The binder covers a highly charged surface, made of strands and neighbouring helices, on a winged helix-turn-helix transcriptional regulator from a Candidatus Diapherotrites archaeon. Nothing here rests on a binding experiment: every structure and outcome is computed.

Target sequence: MKADSSVSYHRCFEVLSNPLRLKIISELRKNPKTVLGLVDSLHEEQSKISHALQVLRECRFVDVERKGKGRIYSISENFGKMRARSGILDAIAFYKQNVCRVCSKEHGA

Starting antibody Fv: VH: QVQLQQSGTELKKPGASVKISCKATGYNSTFVWFEWIKQRPGHGLEWIGEILAEDGDTNYNENFKGKATFTANTSSNTVYMQLSSLTSEDSAVYYCARREIGRNRPYWGQGTLVTVSA VL: DIVMTQSQKFMSTSVGDRVSVTCKASQNVYNKVAWYQEKPGQSPKTLIYSGSLRASGVPDRFTGSASGTDFTLTITNVQSEDLAEYFCQQRYSDVYTFGGGTKLEIK

Predicted complex (target, then binder):
Amino acid sequence: MKADSSVSYHRCFEVLSNPLRLKIISELRKNPKTVLGLVDSLHEEQSKISHALQVLRECRFVDVERKGKGRIYSISENFGKMRARSGILDAIAFYKQNVCRVCSKEHGA
Amino acid sequence: QVQLQQSGTELKKPGASVKISCKATGYNSTFVWFEWIKQRPGHGLEWIGEILAEDGDTNYNENFKGKATFTANTSSNTVYMQLSSLTSEDSAVYYCARREIGRNRPYWGQGTLVTVSA
Amino acid sequence: DIVMTQSQKFMSTSVGDRVSVTCKASQNVYNKVAWYQEKPGQSPKTLIYSGSLRASGVPDRFTGSASGTDFTLTITNVQSEDLAEYFCQQRYSDVYTFGGGTKLEIK
């Protein structure tokens, strides 16, 4: 068993295996949105959207930046670069190199 | 291909104000931030803040609140920075830079030299 | 504000060499670091963003990397046109702060 690499793959896919998180990602691929914009688009409770965004941010699938007094969310640049141009294996390799290595427990290393 | 054109060199006296423009030409996306950066010789680069051209939302570096004010003309893809109450400390090259929301790869304009002298 | 420190203000190298420009953040900025090249008489140009991604048109001899809060721009096979000042910038906090710059001279 590979210790940290194997766990990183599994944890990243576990984060993405949630229906609400996938819906959020789908909306953010269209354009950046605020929490309220996602509430309006997905018809979900604001606290559920906010929690899901926190998890996605911690795993670097989404980023947040200041917009006036609020926050606007977008697909992270590294995750957005993970296009399926060469297929699923290239997407996994790109993610492992760029996103999984920067997850909350590994980004400080 | 998007290009940024800034207004020309400004010579000002202390106490005056100046308004610098930055115009994007070519194809342009929605939800674009224009950032402003100050470069003084020997003092490096300072981020002043940014404006979202589409709706005028701003983020300011606290050190430049009261000094710099951003405005935008969305129909012309032009943003402006006004510097008030000029002093010799405001003599610098001022850059605008353009990026999309969620993108951290700004494209820089050519710079505008502002000189403040009595 | 987050302080970005480029401890080497000047570096000298030769065509064909490998050189590394370093930048240290005063706190965790994750991968939110950009590198800019300012050639004499020209405005800054984005080389690297998000820690390791090359901007369009940037040769692959420029690479960005990180170890904790230590960030490195590596230039391999240095060319005479690489004469420039190089700046790091963190884009994580509410105020995007720059390193002091590193001037690279080519002999």

Numbering is sequential along each chain. Binder residues are marked VH or VL, and unmarked residues belong to the target.

At the start, VH D55 and VH D57 form salt bridges with K67, VH R99 with E65, VL K32 with D63, and VL D94 with R66. VL Y49, VL S50 and VL L53 gather around E77. Each variant is built on the current lead, initially this design, and compared with it. Replacements carry forward only when a variant becomes the lead.

What happens with VH G102S, VH N104Y and VH R105Y, all in CDR-H3?

Result: The combination is expected to hurt badly. In the lead, the backbones of VH G102 and VH N104 hydrogen-bond to E65 and E77 respectively, while VH R105 grazes E77. The variant cannot be placed reliably on the target, so contacts cannot show which replacement is responsible.

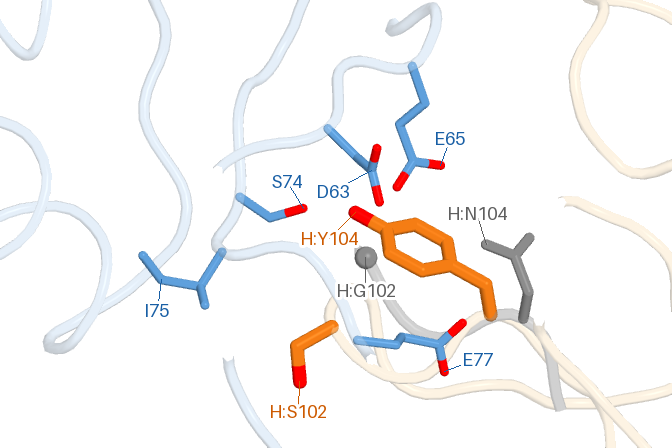
VH G102S and VH N104Y are overlaid on the lead's pose near E65 and E77, with old side chains gray, new ones orange and target residues blue. Throughout, dashed lines are the polar contacts of just the one model drawn; the text counts only contacts that most of the models share.

How does the design respond to VH N59G with VL L53A?

Result: This pair is expected to hurt. VH N59 hydrogen-bonds to R66 and the backbone of G68, and VL L53 rests against E77 and K81. Neither smaller residue holds a contact, and the binder shifts. Either loss could be the cause.

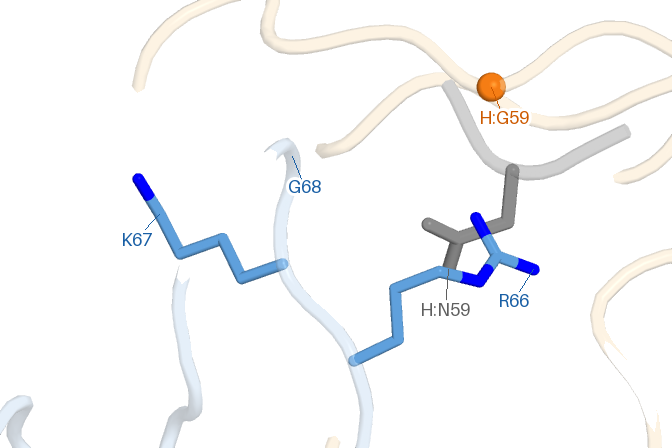
VH N59G is shown beside R66, K67 and G68.

What does VL Y30W do in CDR-L1?

Result: Little change is expected. The tyrosine lies against R60, whereas tryptophan only brushes it, which suggests that this ring contact contributes little.

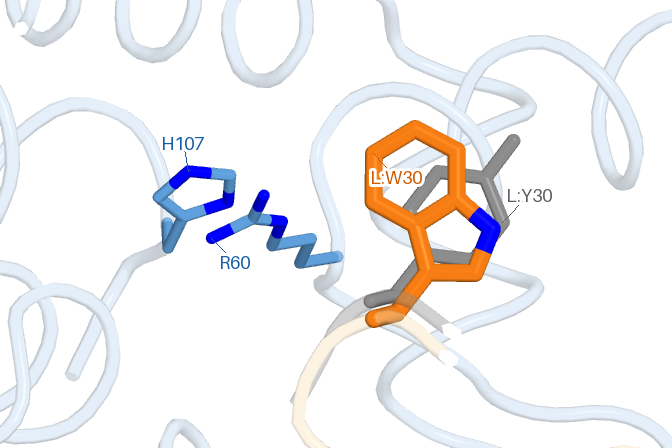
VL Y30W is shown with R60 and H107.

What follows from VH N59Q, VH N104R and VL Y49F?

Result: Together they are expected to hurt. Glutamine, one carbon longer, fails to reproduce the hydrogen bonds of VH N59. VH R104 loses the backbone bond to E77, and VL F49 hardly reaches that glutamate. The binder also moves, breaking the salt bridge from VL K32 to D63.

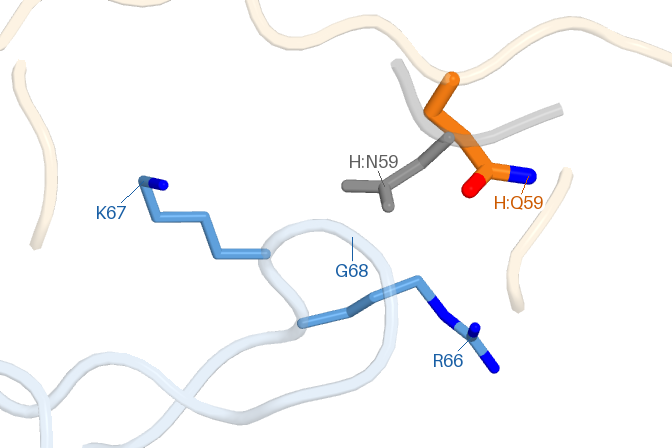
VH N59Q appears next to R66, K67 and G68.

How do VL Y49A and VL Y92F fare?

Result: The predicted effect is about neutral. Alanine gives up the framework tyrosine's packing on E77, and VL F92 loses a faint contact with R57. VH R105 gains a salt bridge to E77, which may compensate.

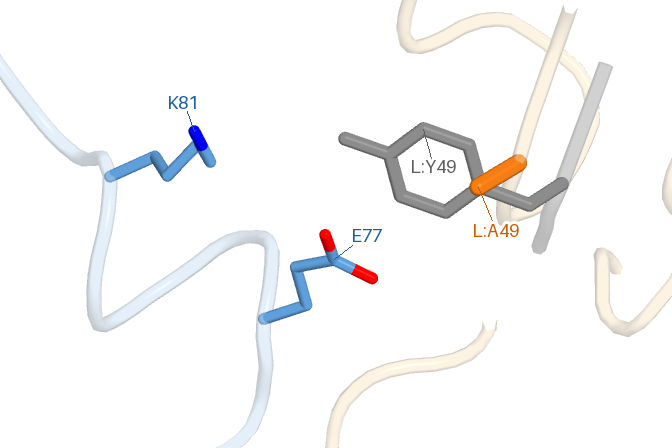
VL Y49A is drawn with E77 and K81.

What about VL N28H with VL Y49Q?

Result: This variant is expected to neither help nor hurt. VL position 28 makes no lasting contact with either side chain. VL Q49 hydrogen-bonds to E77 and VH R105 gains a salt bridge to it, but VL S50 and VH N104 lose their bonds there. E77 seems mainly to exchange partners.

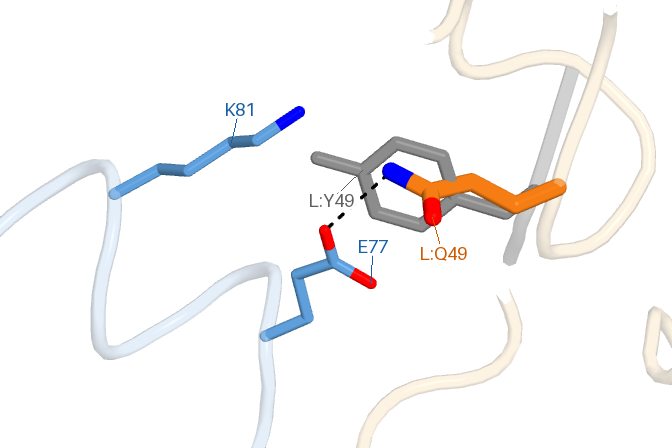
VL Y49Q is shown near E77 and K81.

What is the effect of VL N31L?

Result: The replacement is expected to help, and this variant becomes the current lead. The asparagine's hydrogen bond to N78 gives way to leucine packing against N98, while the backbone of VL S50 takes up a bond to N78. The gain may come from adding nonpolar packing while N78 still has a partner.

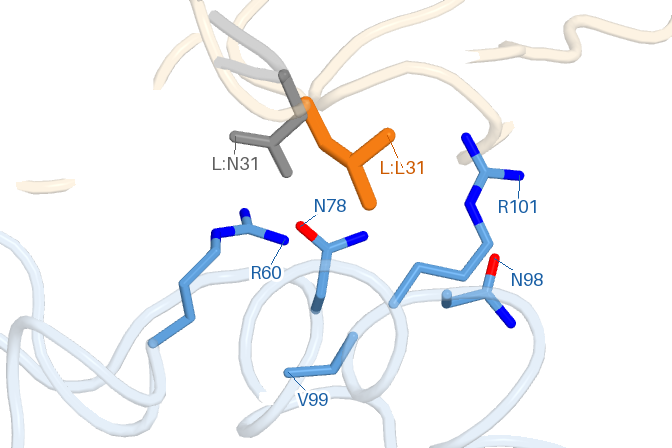
VL N31L is shown among R60, N78, N98 and V99.

What happens when VH R103K joins VH N104H?

Result: The pair is expected to help, and both replacements enter the current lead. VH K103 touches E77 less than the arginine does. VH H104 keeps the backbone bond to E77 but lacks the side-chain bond that asparagine makes in the preceding lead, and VH R105 comes near the like-charged K81. These contacts do not explain the improvement.

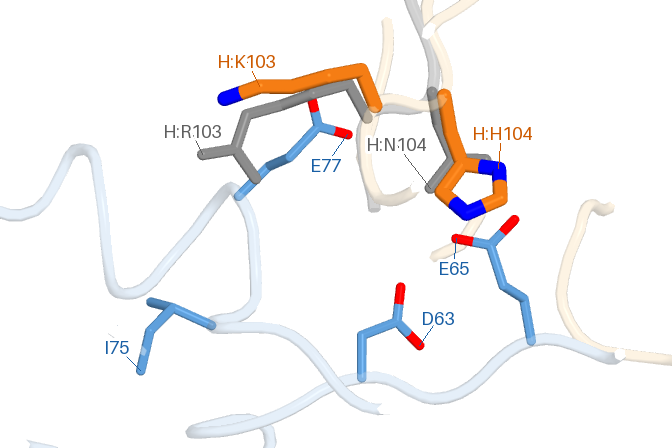
VH N104H and VH R103K appear with D63, E65 and E77.

How do VH T30P, VL Y30Q and VL Y92D act together?

Result: They are expected to help, and all three pass into the current lead. VL Q30 trades ring packing for a backbone hydrogen bond to R60. VL D92 gives up the tyrosine's packing on R57, and VH position 30 has no stable contact before or after. Elsewhere, hydrogen bonds form from VH H104 to E65 and from VL S50 to R60. These may account for the gain, though no single replacement can take the credit.

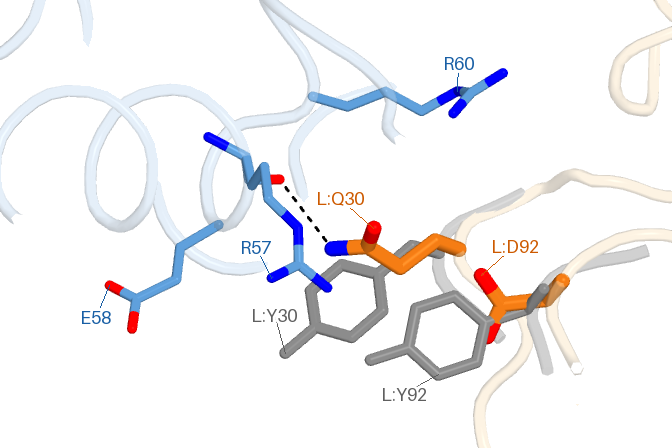
VL Y30Q and VL Y92D are drawn beside R57, E58 and R60.

What does VH H104N, a return to the starting residue, do?

Result: The reversal is expected to hurt. Asparagine keeps the backbone bond to E77 but not the histidine's bond to E65, and VL S50 loses its bond to R60. Made alone, this replacement shows that histidine is favored here, plausibly because its ring reaches E65.

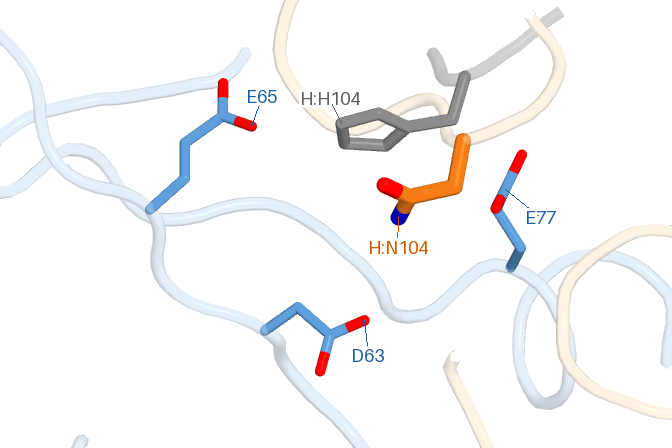
VH H104N is shown with D63, E65 and E77.

How does VH R105Y fare by itself?

Result: Tyrosine here is expected to hurt. It removes a positive charge near K81, but also the salt bridge to E77, which it merely skims. The bonds from VH H104 to E65 and VL S50 to R60 disappear too. Arginine's attraction to E77 appears to outweigh any repulsion from K81.

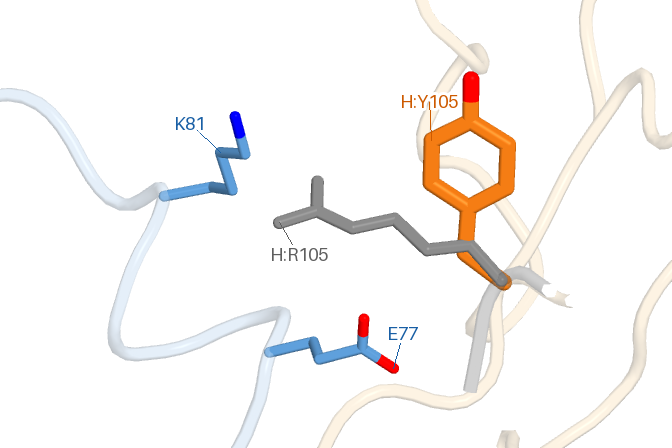
VH R105Y appears alongside E77 and K81.

What comes of VL S50Y in CDR-L2?

Result: It is expected to hurt. Serine hydrogen-bonds to R60 and E77 and, through its backbone, to N78, whereas tyrosine simply leans on N78. VL Q30 and VL K32 lose contacts with R60, and VL D94 loses a salt bridge to R71. The large ring probably cannot put its hydroxyl where serine does.

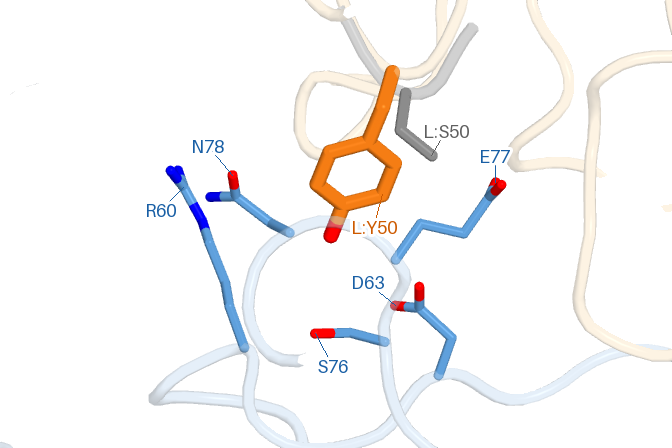
VL S50Y is shown among R60, E77 and N78.

What is the effect of VL Y96A in CDR-L3?

Result: Alanine is expected to hurt. The tyrosine has only a glancing contact with E65, yet without it VH H104 loses its bond to E65 and the like-charged VH E50 sits close to that glutamate. VL S50 also lets go of R60. The ring may act indirectly, holding other binder residues in place.

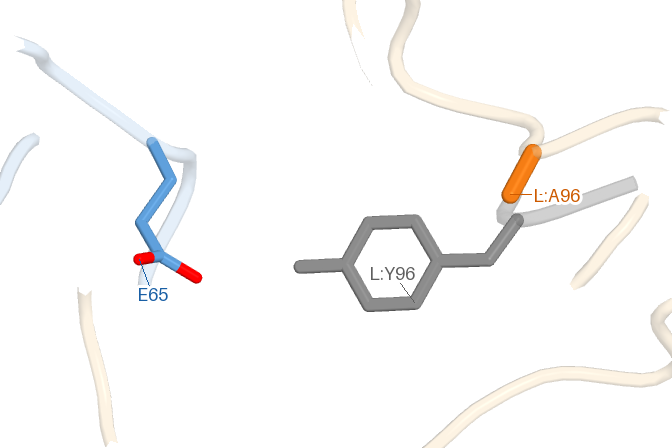
VL Y96A is drawn next to E65.

What happens with VH K103N, VH R105Y and VL Q30Y?

Result: This set is expected to hurt greatly. VH position 103 stays marginal to E77, while VH Y105 forfeits the salt bridge. VL Y30 keeps the backbone bond to R60 and adds packing on R57 and R60, but the bonds from VH H104 to E65 and VL S50 to R60 are lost. VH R105Y is unfavorable alone and likely explains part of the drop.

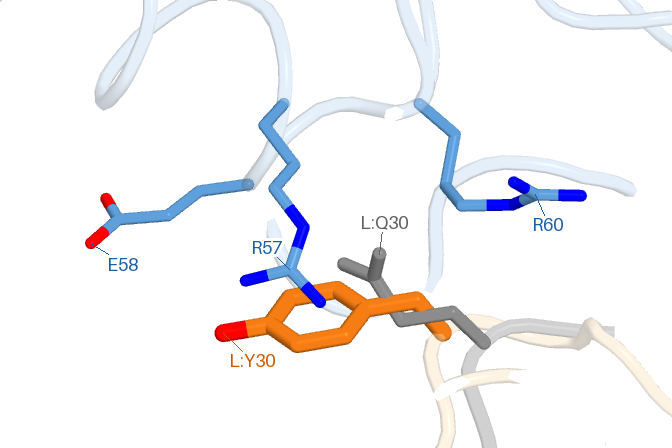
VL Q30Y is shown with R57, E58 and R60.

How does the design respond to VH D57Y with VL S50T?

Result: The two are expected to hurt severely. VH Y57 lies against K67 and G68 but cannot form the aspartate's salt bridge. VL T50 keeps the bond to E77 and loses those to R60 and N78. VH W33, VH N59 and VH H104 each lose a contact, although VH F31 gains packing on the target's N31 and P32. The cost cannot be divided between the replacements.

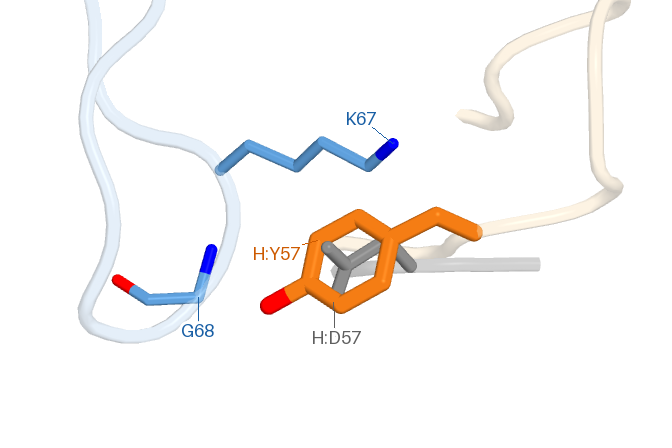
VH D57Y appears beside K67 and G68.

The best design overall carries VH T30P, VH R103K, VH N104H, VL Y30Q, VL N31L and VL Y92D. It is predicted to be far better than the start, with moderate confidence in its modelled interface.

Final sequence: VH: QVQLQQSGTELKKPGASVKISCKATGYNSPFVWFEWIKQRPGHGLEWIGEILAEDGDTNYNENFKGKATFTANTSSNTVYMQLSSLTSEDSAVYYCARREIGKHRPYWGQGTLVTVSA VL: DIVMTQSQKFMSTSVGDRVSVTCKASQNVQLKVAWYQEKPGQSPKTLIYSGSLRASGVPDRFTGSASGTDFTLTITNVQSEDLAEYFCQQRDSDVYTFGGGTKLEIK

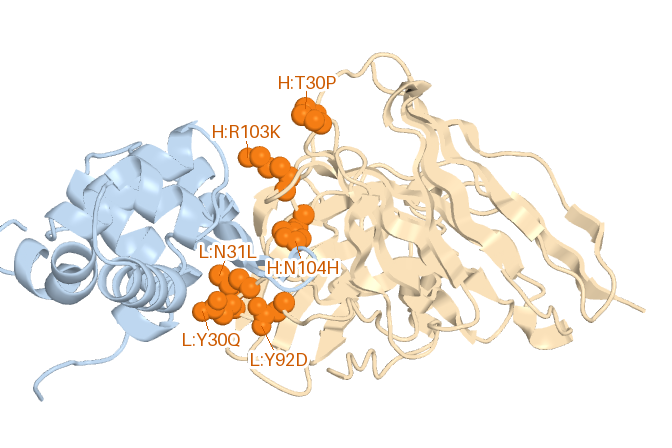
The whole final complex shows the target in pale blue, the binder in pale orange and the side chains that differ from the start as orange spheres.

The predictions favor a binder that matches this surface's charges. Acids at VH 55 and VH 57 face K67, and one at VL 94 faces R66 and R71. Basic side chains at VH 99, VH 105 and VL 32 meet E65, E77 and D63 respectively, though only VH 105 is tested alone. Hydrogen bonding is best served by histidine at VH 104, serine at VL 50 and probably asparagine at VH 59. For packing, the models favor leucine at VL 31, which ends up against R60 and V99, and a supporting tyrosine at VL 96, while VL 49 appears more tolerant.

The predictions argue against trading a salt bridge or a compact hydrogen-bonding residue for aromatic bulk, and against assuming that a side chain with little direct contact is dispensable.